# A nanobody against a GyrI-like protein

## The starting interface

The starting design is a 117-residue nanobody set against the helices and strands of a GyrI-like small molecule binding domain-containing protein from Glaciihabitans arcticus. Every structure and binding effect described here is computed, not measured.

Target sequence: MSMADLTLPVVAHRESEHYVGIAAKVAIADFGTETPKHFDELAAWAKDHGVQPGLEFIKYDVIDMAGVLSMVFCVVTESAVEGDDRVVAGVLPAGDYGTTTLTGTVDEVFDATAVLVGWAKERGVEWDAADTAEGHAFVSRIERYHTGPGENPEVVEIAIKTR

Starting nanobody: QVQLVESGGGLVQAGGSLRLSCAASGISFEFSVAAWYRQDPGKQRALVARIFATGSTDYDDSVKGRFTISRDNAKNTVHLQMNSLKPEDTAVYYCNALHALYLKSYWGQGTQVTVSS

Residues are numbered sequentially along each chain, not by an antibody scheme. Of the binder's three loops, CDR1 lays Phe31 against target Ile28 and Phe110, and CDR2 hydrogen-bonds to target Asp111. CDR3 packs on mostly hydrophobic residues, forms backbone hydrogen bonds with target Arg141 and pairs Lys104 with target Asp131. Each variant is built on the incumbent, the best design so far, and compared with it.

## CDR1 and CDR2

After Gly26Phe, the binder is predicted to lose affinity relative to the incumbent. This CDR1 glycine only grazes target Met65, and the ring finds no steady partner. A few contacts appear in CDR3, so the contacts do not explain the loss. The loop may need glycine's flexibility.

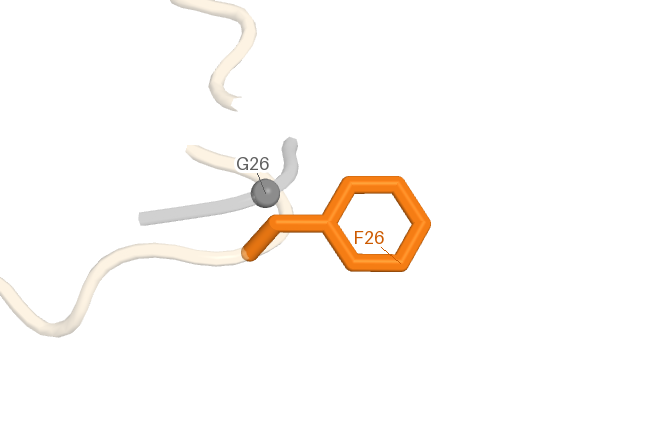
Gly26Phe, with the old side chain gray and the new one orange; target residues, blue in these close-ups, are too distant to be drawn. Only one of the repeated predictions is pictured each time, with dashes for its possible hydrogen bonds; some don't hold up in repeat predictions, and the text doesn't count them.

With Phe31Arg, modelled binding moves downward. The ring lay on target Ile28 and Phe110, whereas the arginine variant cannot be placed reliably. A charged, flexible side chain probably suits this hydrophobic patch poorly.

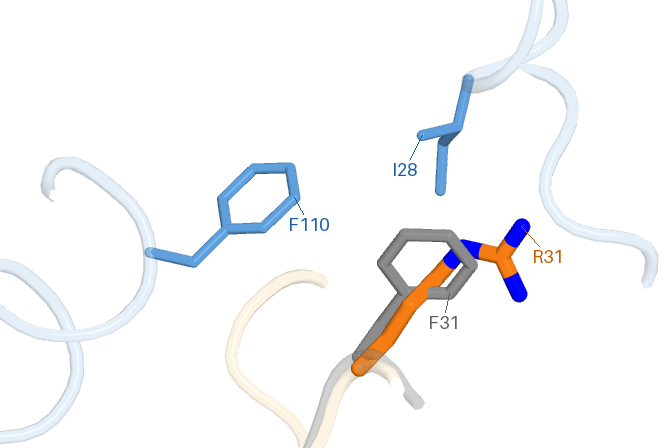
Phe31Arg beside target Ile28 and Phe110.

The next change is Thr54His, and the predicted outcome is a decline. Threonine packs on target Glu108 and Asp111, hydrogen-bonding to the latter through both backbone and side chain. With histidine no dependable arrangement emerges, perhaps because its ring cannot reproduce that compact fit.

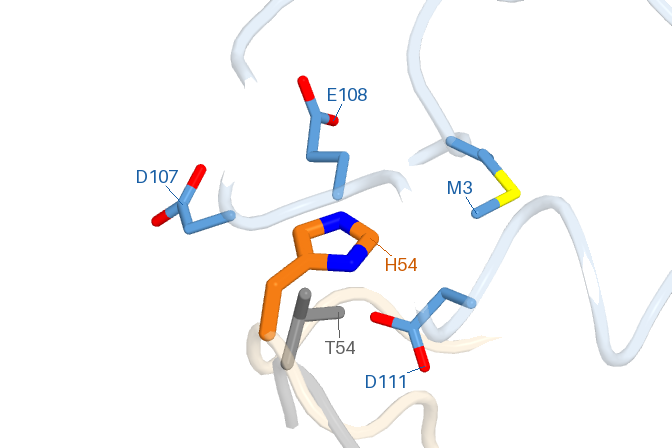
Thr54His with target Asp107, Glu108 and Asp111.

## CDR3 and the surrounding contacts

The Leu103Glu variant is expected to bind about as readily as the incumbent. Leucine packs on target Val117, Phe138 and Arg141. Glutamate keeps the first two, reaches Trp127 and hydrogen-bonds to His136, which may offset the cost of placing a charge here. Leucine stays.

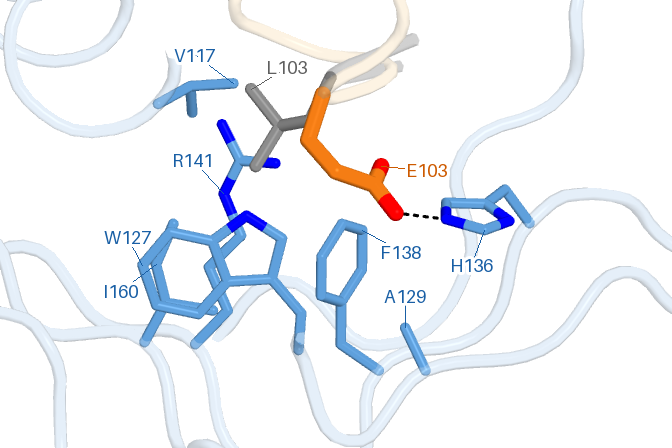
Leu103Glu among target Val117, Trp127, His136, Phe138 and Arg141.

Leu98Trp + Leu101Ile + Tyr102Leu brings a large predicted loss of affinity. The original residues cover, respectively, target Ala114 and Val117; Ile28, Leu69 and Phe110; and Ile63, Met65 and His136. The variant has no trustworthy placement. All three replacements are hydrophobic, so shape probably matters, though none can be singled out.

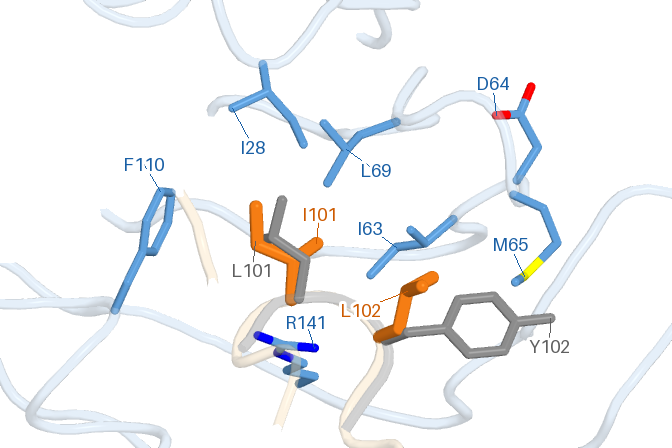
Leu101Ile and Tyr102Leu near target Ile28, Ile63, Met65, Leu69 and Phe110.

With Ser105Glu, computed binding moves upward. Serine scarcely reaches target Lys121, while the longer, negative glutamate packs against it and forms a salt bridge, the likely source of the gain. This variant becomes the incumbent.

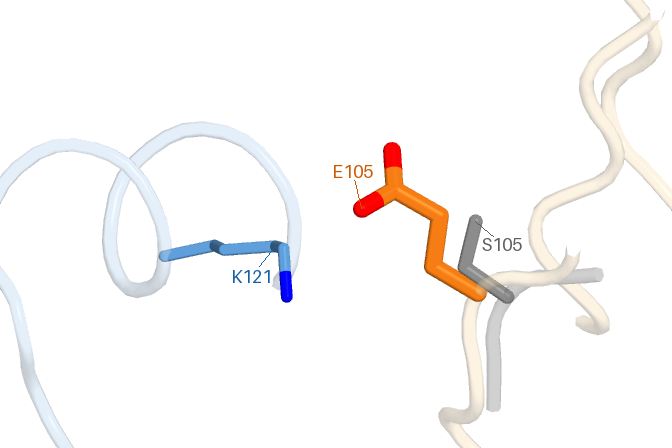
Ser105Glu beside target Lys121.

For Leu98His + Tyr102His + Leu103Arg, the prediction is a steep decline. The old side chains pack on largely nonpolar target residues, including Val117, Ile63 and Phe138, and the variant cannot be positioned with confidence. Making all three more polar may sacrifice too much hydrophobic packing.

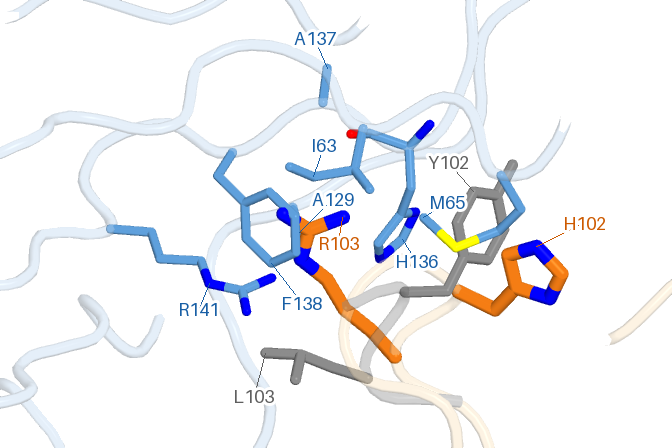
Leu103Arg and Tyr102His laid onto the earlier design's pose, near target Ile63, Met65, His136, Phe138 and Arg141.

The Thr54Ser + Ser56Asn + Leu98Lys variant is predicted to bind less readily than the incumbent. Thr54 held target Asp111, Ser56 brushed Met1, and Leu98 covered Ala114 and Val117. None of their replacements keeps a steady contact, the binder shifts, and Glu105 loses its salt bridge. The responsibility cannot be divided among the three.

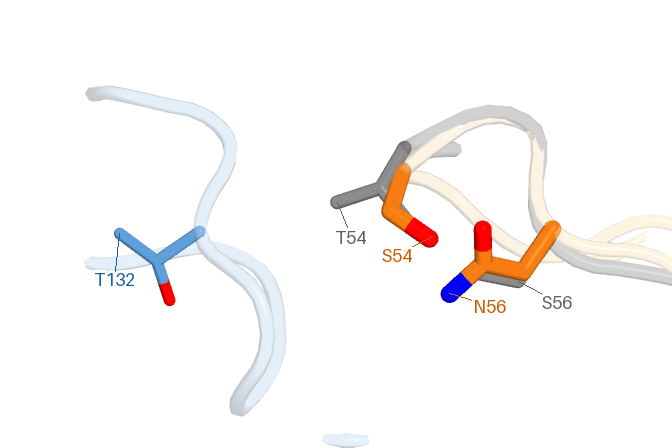
Thr54Ser and Ser56Asn near target Thr132, with the old binder laid onto the new pose.

After His99Asn, the binder shows a large predicted gain in affinity. Neither residue touches the target steadily, but nearby contacts rearrange. Binder Leu98 moves from target Ala114 and Val117 to Gly118, Ala100 gains Thr113, Val33 gains Asp111, and Leu101 loses Ile28. These shifts do not readily account for so large a gain, although asparagine may help shape the loop. The new incumbent carries Asn99 and Glu105.

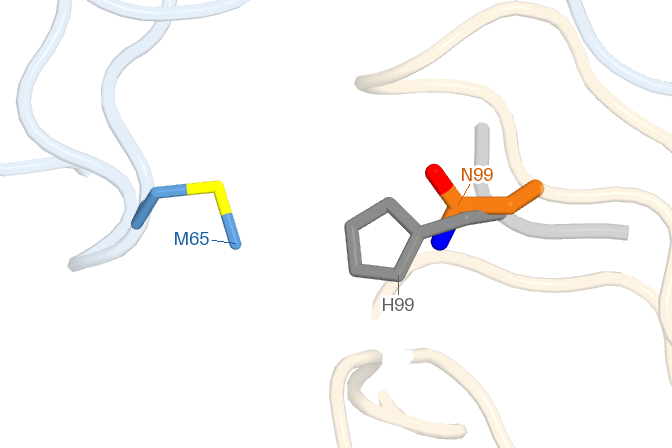
His99Asn with target Met65.

## CDR3 positions 102 and 103

With Tyr102Ile, modelled binding moves downward. Isoleucine still packs on target Ile63 and His136, but trades tyrosine's hydrogen bond with the Asp64 backbone for one from its own backbone to His136. Among other shifts, binder Phe31 loses target Phe110. A branched side chain may fill this site less well than a flat ring.

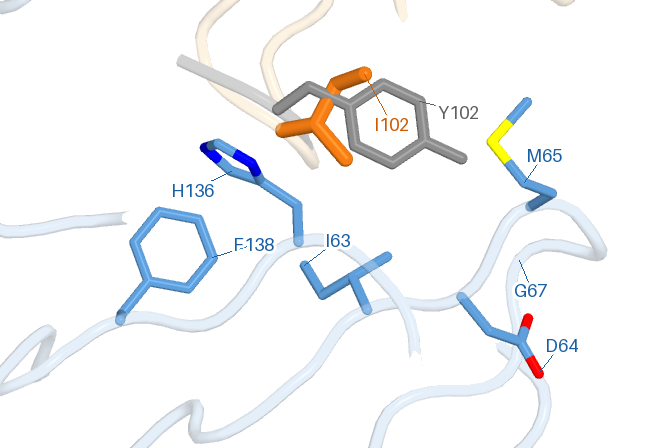
Tyr102Ile near target Ile63, Asp64, Met65 and His136.

Changing the neighbor, Leu103Tyr, gives a sharp predicted decline. In the incumbent, leucine nestles among target Val117, Trp127, Phe138, Arg141 and Ile160. The tyrosine variant finds no reliable placement, suggesting that the pocket cannot take a long, rigid ring.

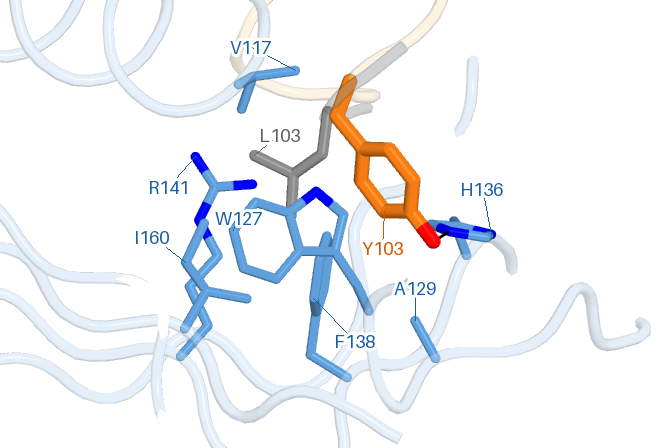
Leu103Tyr among target Val117, Trp127, Phe138, Arg141 and Ile160.

The Leu103Asp variant is expected to bind far less readily than the incumbent. Aspartate forms a salt bridge with target Lys121 and a hydrogen bond with Trp127, but gives up Val117, Phe138, Arg141 and Ile160. Glutamate was tolerated in an earlier design, so charge alone is an unlikely explanation. Aspartate may be too short to preserve the packing.

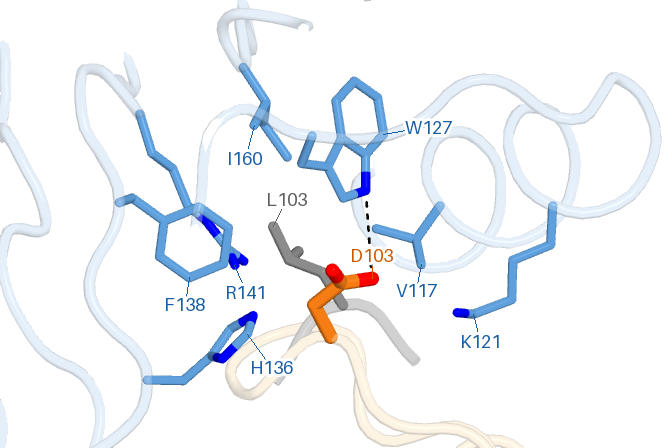
Leu103Asp with target Val117, Lys121, Trp127 and Phe138.

After Tyr102Phe, predicted affinity is roughly level with the incumbent's. The ring keeps target Ile63 and His136 and adds Met65, while the hydrogen bond to Asp64 disappears. Taken with the isoleucine variant, this suggests that the ring matters more than the hydroxyl. Tyrosine is retained.

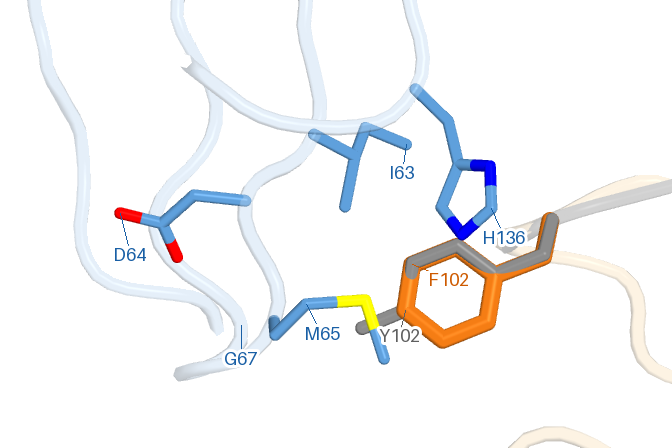
Tyr102Phe near target Ile63, Asp64, Met65 and His136.

## Across the three loops

With Phe31Tyr + Ser56Val + Lys104Arg, computed binding moves neither clearly up nor down. Tyrosine keeps the ring contacts with target Ile28 and Phe110, valine packs on the Met1 that serine only brushed, and arginine preserves the salt bridge with Asp131. The main interactions survive, which fits the outcome, and the incumbent stands.

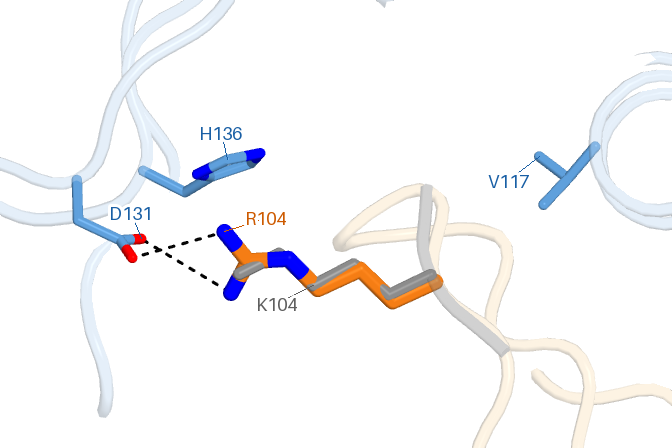
Lys104Arg with target Val117, Asp131 and His136.

For Phe52Trp + Ala53Ile + Ala100Val, the predicted outcome is an improvement. Each side chain grows while keeping its old contacts: Trp52 adds target Met1 and Val115, Ile53 adds Phe110, and Val100 adds Ala114. The backbone hydrogen bonds to target Asp111 and Arg141 persist, and binder Leu98 returns to Ala114 and Val117. Fuller hydrophobic coverage of the helix plausibly explains the gain, though no single change can take the credit. All three enter the incumbent.

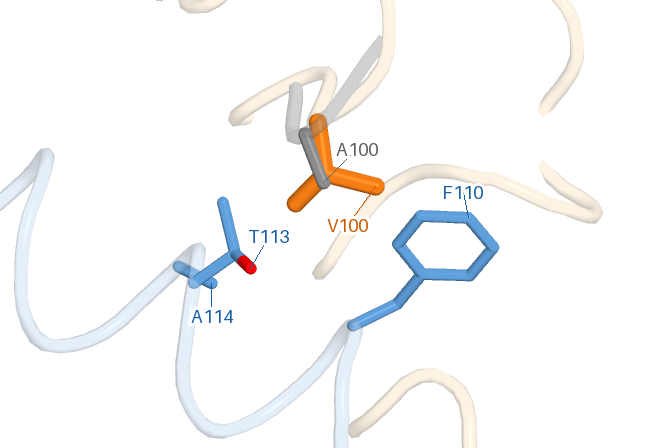
Ala100Val against target Phe110, Thr113 and Ala114.

The Phe31Gln + Ile53Arg + Tyr102Phe variant is predicted to bind less readily than the incumbent. Gln31 keeps target Ile28 but loses Phe110, Arg53 keeps isoleucine's contacts, and Phe102 swaps the hydrogen bond to Asp64 for packing on Asp64 and Met65. Since Tyr102Phe alone was about neutral earlier, the two polar replacements beside target Phe110 are the likelier cause.

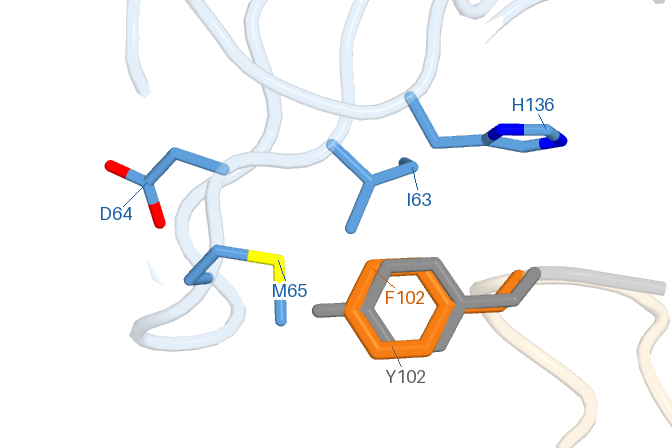
Tyr102Phe with target Ile63, Asp64, Met65 and His136.

## What the target wants

The best design overall carries Phe52Trp + Ala53Ile + His99Asn + Ala100Val + Ser105Glu. It is predicted to bind far better than the start, with a confidently modelled interface.

Final nanobody: QVQLVESGGGLVQAGGSLRLSCAASGISFEFSVAAWYRQDPGKQRALVARIWITGSTDYDDSVKGRFTISRDNAKNTVHLQMNSLKPEDTAVYYCNALNVLYLKEYWGQGTQVTVSS

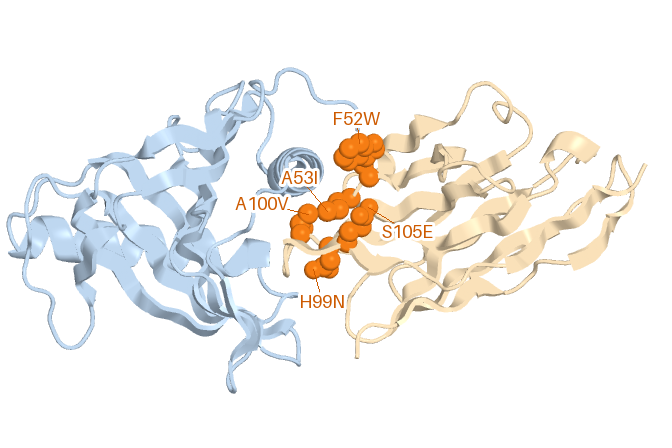
The whole final complex, with the target pale blue, the binder pale orange and the side chains that differ from the start as orange spheres.

The predictions favor hydrophobic coverage of the target helix around Phe110, Ala114 and Val117, supplied by an aromatic ring at binder position 31, Leu98, and Trp52, Ile53 and Val100 as a group. Binder Leu101 packs on target Ile28 and Ile63, position 102 prefers an aromatic ring, and leucine suits the pocket at 103, where glutamate was also tolerated.

Polar contacts frame this packing: binder Ile53 and Thr54 hydrogen-bond to target Asp111, and the backbone at 100 and 101 to Arg141. The modelled interface pairs a positive side chain at 104 with target Asp131 and a negative one at 105 with Lys121. Asparagine is strongly favored over histidine at 99, despite making no steady contact.

The predictions argue against phenylalanine at binder position 26, arginine at 31, histidine at 54, isoleucine at 102, tyrosine or aspartate at 103, and replacing several hydrophobic contact residues with polar ones at once.